The target is an archaeal dCTP deaminase (dUMP-forming).

Target sequence: MHSLRPISMALSNEDIRSYMHKGLLRFEPKVGEDQLGPASVDLTLDGKFWVFKKKYAKGKKPVDLSKTGFREATEEKNGPSLTLASGGMALGITKEKIFMPDDLIGTLEGRSRFARMGLAVHVTSALVQPGSENRQVLEIVNFAPFSVTIHEGMRISQIVFEKLATKTSKPYVKYGKVARKQ

Starting minibinder: GLEGLNREDSALEREYRRFLAQILAILNNNPGLSLETQFRLVDAVAEQTEEYQRRQREIFRKYAEDILAAAQ

All structures and outcomes here come from computation, and none has been measured in an experiment.

What happens when the binder takes L20V+V42D, one swap in each helix?

Result: Predicted affinity is far lower, and the variant has no reliable bound pose. In the starting design, binder L20 rests against target V123 and F143, and binder V42 against target G118. Aspartate probably pays heavily for burying its charge there, though shortening the leucine may also hurt. The starting sequence remains the working design.

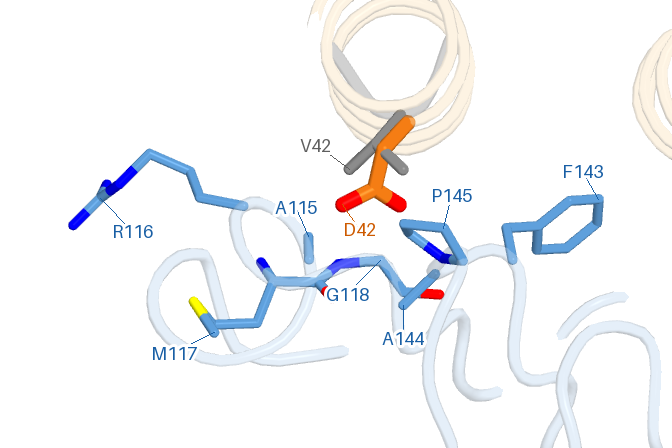
V42D, laid onto the earlier pose near target G118 and F143, with the old side chain gray, the new one orange and target residues blue. Here and below, any dashes link polar atoms that lie close in one sampled model; only those that persist from model to model count as bonds in the text.

How does L5F+E13D, both in the first helix, compare?

Result: Predicted affinity is higher, and both swaps enter the working design. Binder L5 has no steady partner, whereas F5 reaches target L127. Binder E13 lies against target T124, while the shorter D13 hydrogen-bonds to target H122. Binder Y16 and Y52 also settle against H122, as Y16, R17 and L20 leave target V123. The new hydrophobic contact, the hydrogen bond or both could account for the gain.

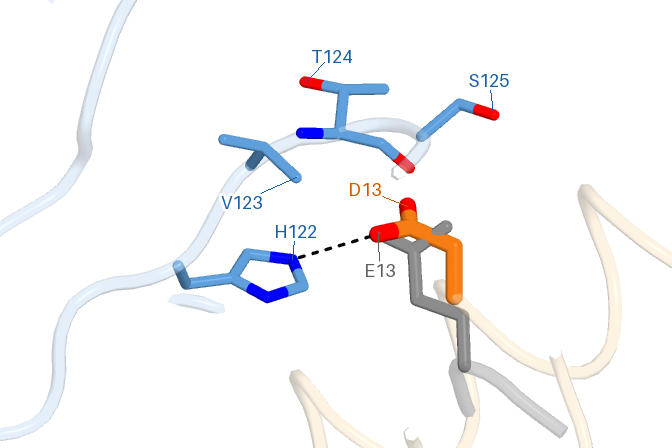
E13D beside target H122, V123, T124 and S125.

What do the alanines of Q56A+L68A do in the second helix?

Result: The variant falls far lower in predicted affinity and is set aside. Binder Q56 normally touches target A126, and binder L68 fills a pocket lined by target D103, L104, I105, P130 and L164. No trustworthy pose emerges with the alanines. Emptying that pocket is a plausible cause, but the two losses cannot be separated.

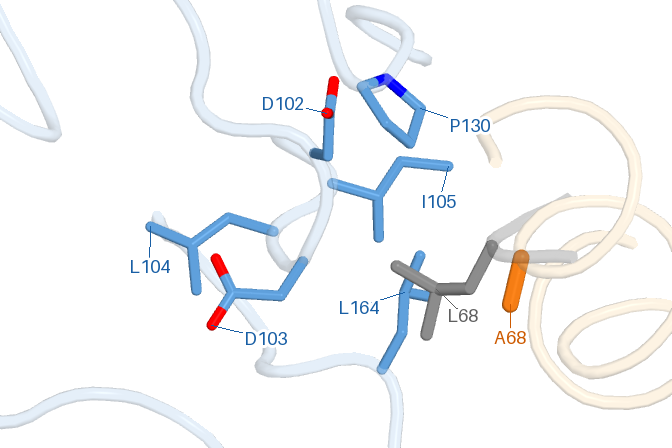
L68A among target D103, L104, I105, P130 and L164.

What about L35K+K62M+L68V?

Result: Predicted affinity is lower, so none is kept. Binder L35 touches target P145, a contact that lysine loses, and M62 gives up the faint contact of K62 with target R5. Of the pocket around binder L68, valine reaches only target L164. It is still hydrophobic, but seems too short to do the leucine's job.

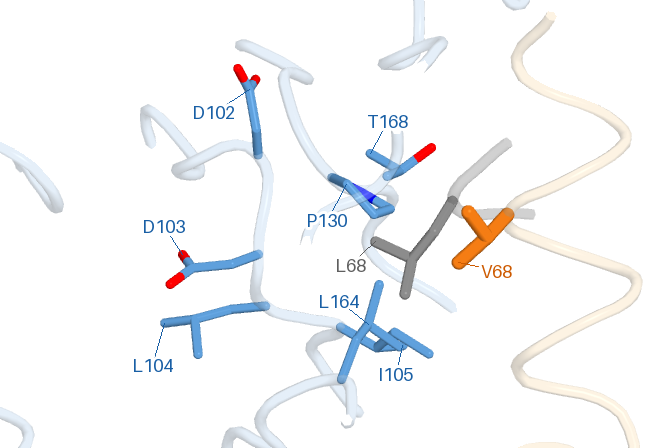
L68V with target D103, L104, I105, P130 and L164.

Does L24M+Q72E change anything?

Result: The pair gives lower predicted affinity and is dropped. Binder M24 keeps the leucine's contact with target G87 and adds target F143. At the binder's C-terminus, however, Q72 hydrogen-bonds to the backbone of target D102, while E72 finds no lasting partner. Glutamate lacks glutamine's side-chain donor and brings negative charge toward an acidic loop, which may outweigh the added contact.

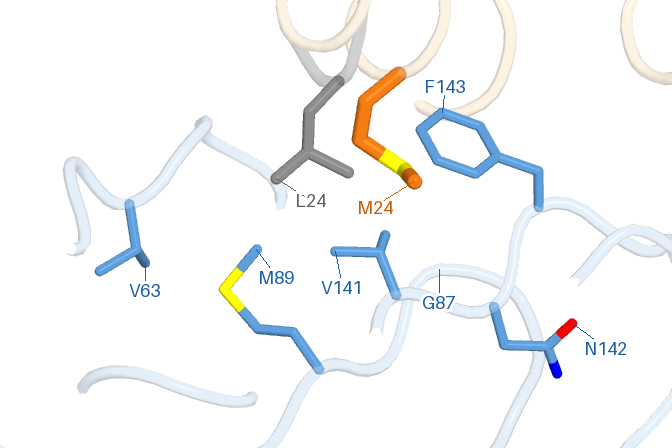
L24M near target G87, V141 and F143.

How does V42Q fare on its own?

Result: Predicted affinity is far lower, and the valine stays. Binder V42 sits against target G118 and F143; with glutamine, the binder cannot be placed with confidence. This time one swap is responsible. Glycine has no side chain, so a neighboring helix can approach closely, leaving a snug space that probably suits valine better than a longer or polar residue. That reading also fits the trial with aspartate.

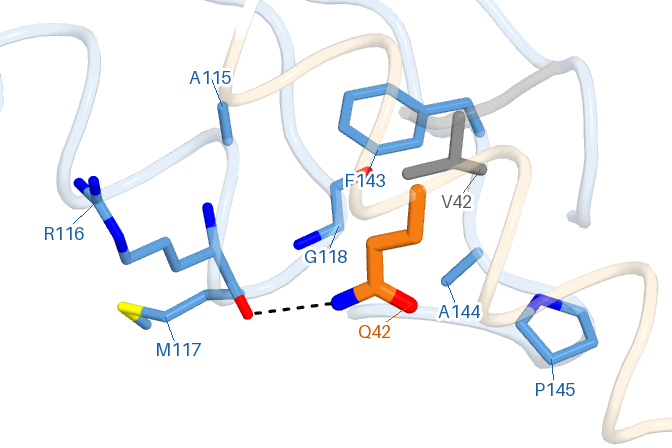
V42Q facing target G118, F143 and P145.

What does N6Y do near the binder's N-terminus?

Result: Predicted affinity is essentially unchanged, and the swap is not adopted. Binder N6 makes no steady contact, and the tyrosine only grazes target Q129. A large ring apparently adds little when so little of it meets the target.

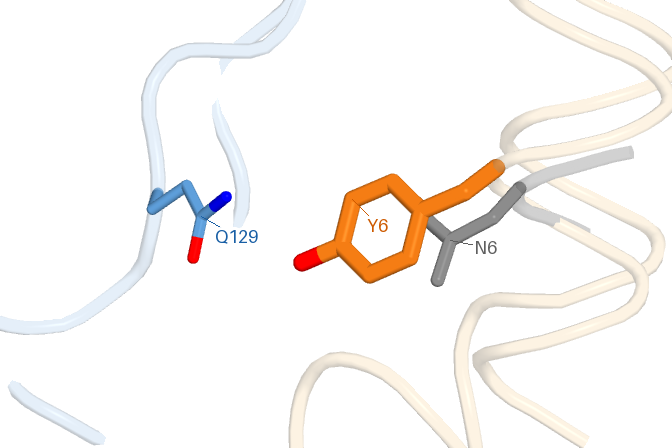
N6Y next to target Q129.

Where does Y16K+A21P+L68K lead?

Result: It leads to far lower predicted affinity, with no dependable pose, and is discarded. The swaps remove the ring that binder Y16 lays against target H122 and put a charge where binder L68 meets target I105, P130 and L164. Binder A21 has no steady target contact, but proline in mid-helix breaks backbone hydrogen bonding. Any of these could be enough.

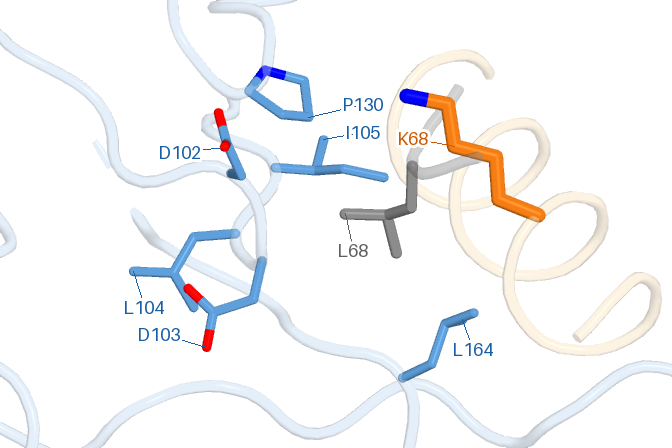
L68K, laid onto the earlier pose, among target I105, P130 and L164.

What follows from L24I+E50Q+Q53L+R57T?

Result: Predicted affinity is far lower, and the working design stands. In it, binder E50 forms a salt bridge with target R116 and binder R57 another with target E109, while Q53 brushes target E109 and G110 and L24 touches target G87. The variant yields no credible pose. Neutralizing both charged partners is a likely cause, though the other swaps may contribute.

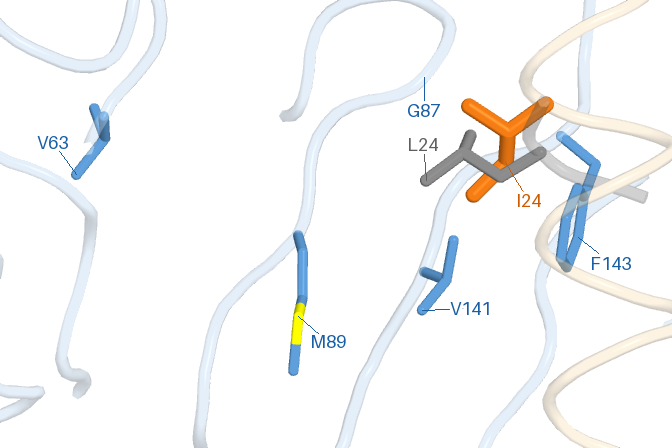
L24I near target G87, V141 and F143.

How does the second helix respond to V45W+Q53L+A71R?

Result: Here predicted affinity ends up far lower, and nothing carries forward. Binder V45 rests on target F143, A71 on target P130, and Q53 lightly on target E109 and G110. The variant cannot be positioned reliably. Tryptophan and arginine may crowd places where small side chains fit, and leucine is a doubtful match for a charged neighbor.

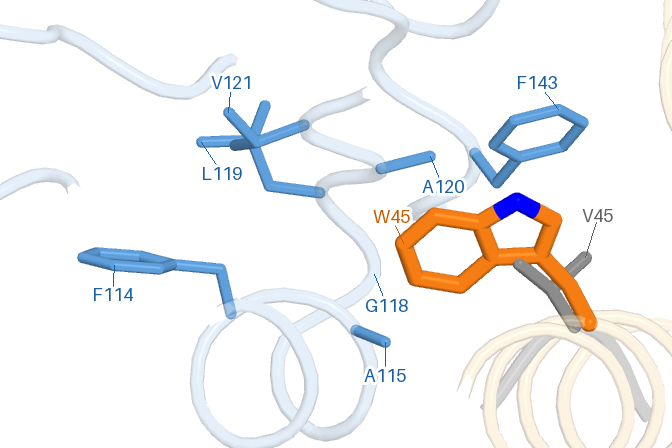
V45W, laid onto the earlier pose, near target A115, G118, A120 and F143.

What comes of the aromatic pair I23W+E65F?

Result: Predicted affinity is far lower, so both are left behind. Binder W23 keeps the isoleucine's contact with target F143 and adds a hydrogen bond to its backbone. Binder F65 touches target P6 as well as L164, where glutamate touches only L164. These contacts do not explain the drop, and they show that gaining contacts need not improve a design.

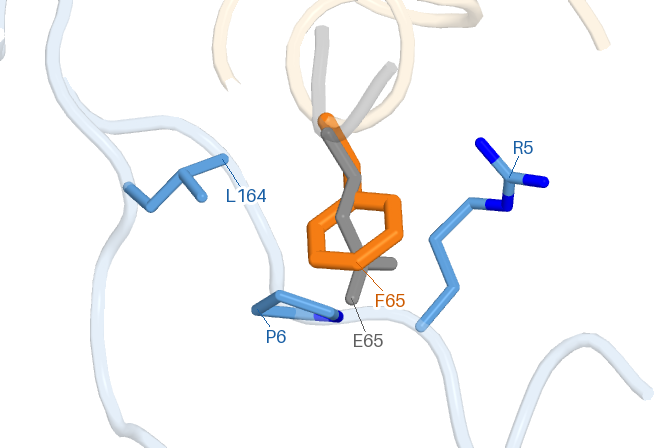
E65F beside target R5, P6 and L164.

What is the effect of L20M+E47D+Y52F+E65P?

Result: The set has higher predicted affinity and joins the working design. Binder M20 stays against target F143, and F52 against target H122, like the residues they replace. Binder E47 has no steady partner, but D47 forms a salt bridge with target R116, as binder D43 now does too. Binder P65 adds target P6 to the existing contact with L164. Gathering acidic groups around R116 is an attractive explanation, although no swap is tested alone.

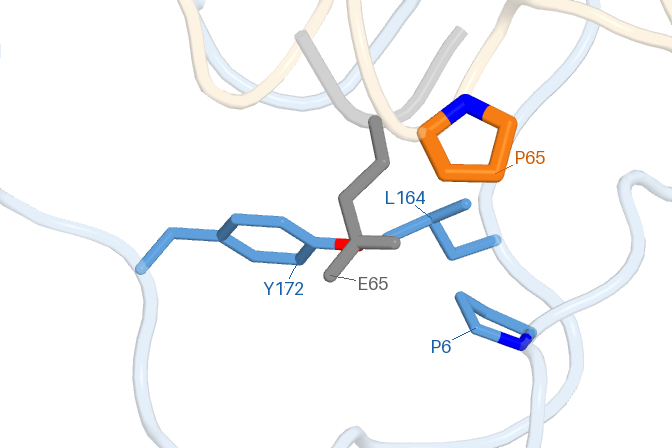
E65P with target P6, L164 and Y172.

What does the single swap I23T bring?

Result: It brings higher predicted affinity and is kept. Binder T23 touches target F143, just as isoleucine does. Elsewhere, binder L24 picks up target G87, while binder F39 loses target F146. The contacts offer no clear reason for the gain. A smaller side chain may let the helix settle more comfortably, which would also fit the trial with bulky tryptophan here.

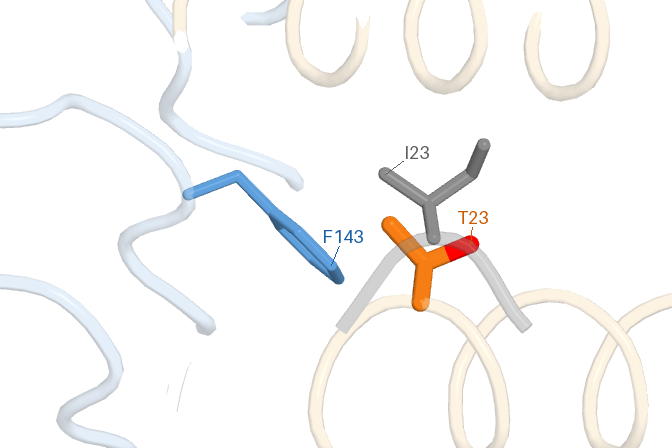
I23T beside target F143.

How does T49M+Q56R+F60V perform?

Result: Predicted affinity is higher, and the working design takes all three. Binder M49 reaches target A115, where threonine has no steady contact. Binder Q56 only skims target L108 and A126, but R56 lies along target T107 and A126 and hydrogen-bonds to the backbone of V123 and T124. Binder V60 keeps target L127, adds I105 and gives up the phenylalanine's contacts with T107 and A126. Removing the ring may open room for the arginine, whose tip suits backbone carbonyls, so these swaps could depend on each other.

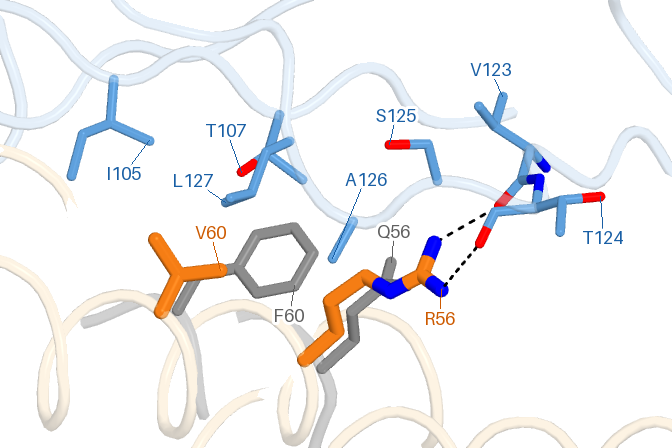
F60V and Q56R among target I105, T107, V123, T124, A126 and L127.

What happens with L27A+R61I+A64Q?

Result: Far lower predicted affinity rules this set out. Binder A27 loses the leucine's contact with target F143, and binder M20 leaves that ring too. Binder I61 touches target S8 but forfeits the arginine's salt bridge with target E162. Binder Q64 does more than the lightly touching alanine, meeting target I105 and L164 and hydrogen-bonding to S8 and the E162 backbone. Those additions apparently cannot offset the losses, or bring strain of their own.

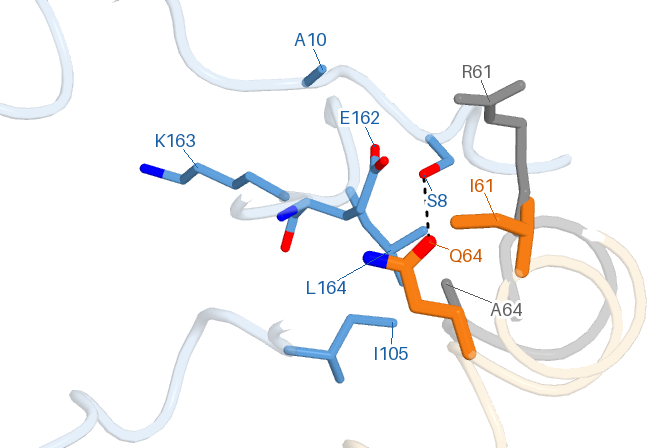
A64Q and R61I near target S8, I105, E162 and L164.

What about A46T+E50L, a turn apart in the second helix?

Result: Predicted affinity is far lower, and neither swap stays. Binder T46 keeps the alanine's contacts with target A115 and R116 and adds a hydrogen bond to the A115 backbone. Binder L50 only grazes target S112, losing the glutamate's hydrogen bond to it and its salt bridge with target R116. The backbone hydrogen bond between binder D43 and R116 also goes. Disrupting this polar network probably matters, though threonine may also crowd the site.

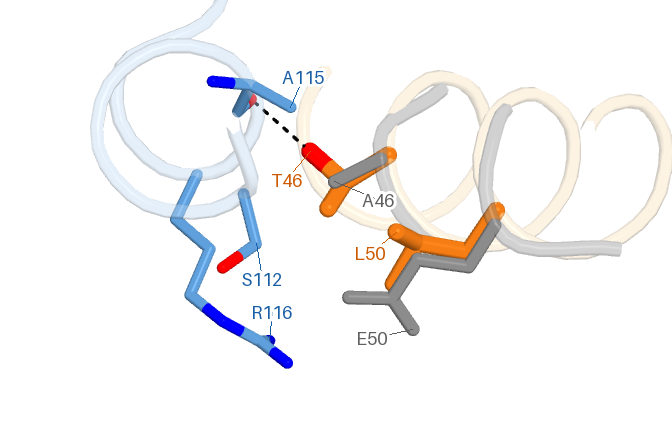
A46T and E50L facing target S112, A115 and R116.

How does Q53L+R57M+V60M+I67T turn out?

Result: The variant is far lower in predicted affinity, has no convincing pose and is not kept. In the working design, binder Q53 hydrogen-bonds to the backbone of target G110, R57 pairs with target E109, and V60 and I67 both meet target I105 and L127. Leucine and methionine cannot replace those polar bonds, and threonine offers less hydrophobic surface than isoleucine. Every variant containing Q53L fares badly, but it always comes with other swaps.

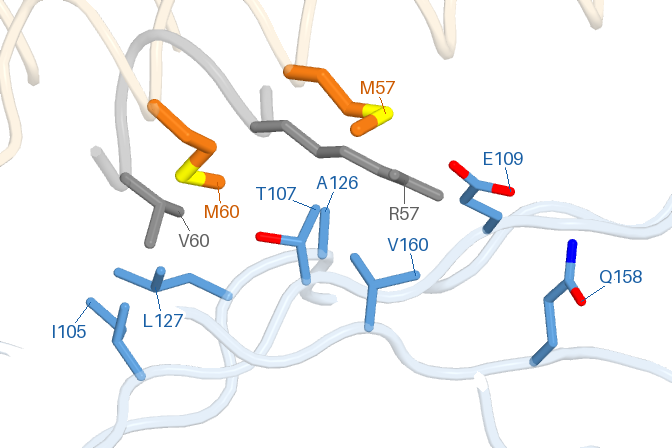
V60M and R57M near target I105, E109, L127 and V160.

The best design overall carries L5F+E13D+L20M+I23T+E47D+T49M+Y52F+Q56R+F60V+E65P. Its modelled interface is confident, and its predicted affinity is far higher than that of the start.

Final sequence: GLEGFNREDSALDREYRRFMAQTLAILNNNPGLSLETQFRLVDAVADQMEEFQRRRREIVRKYAPDILAAAQ

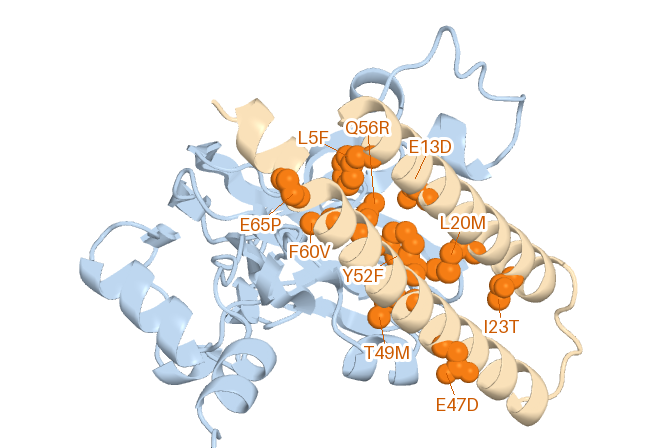
The final complex, with the target pale blue, the binder pale orange and side chains that differ from the start as orange spheres.

What, then, does this target want? The predictions favor well-fitted side chains on two hydrophobic patches. Around target F143 and G118, these are binder M20, L24, L27, V42 and V45, with a small threonine at 23. Around target I105, L127, P130 and L164, they are binder F5, V60, P65, I67 and a full-length leucine at 68.

Between the patches, the predictions favor matched charges and hydrogen bonds. Acidic binder residues at 43, 47 and 50 surround target R116, and arginines at 57 and 61 pair with target E109 and E162. Binder Q53 and R56 bond to the target's backbone, while binder D13 and aromatic rings at 16 and 52 meet target H122.

They argue against a longer or polar residue at binder position 42, shortening or charging L68, adding bulk at 23 or 45, and trading salt bridges for uncharged side chains. Only the cost of V42Q and the benefit of I23T are isolated by single swaps; the other preferences are inferred from contacts and from swaps made together.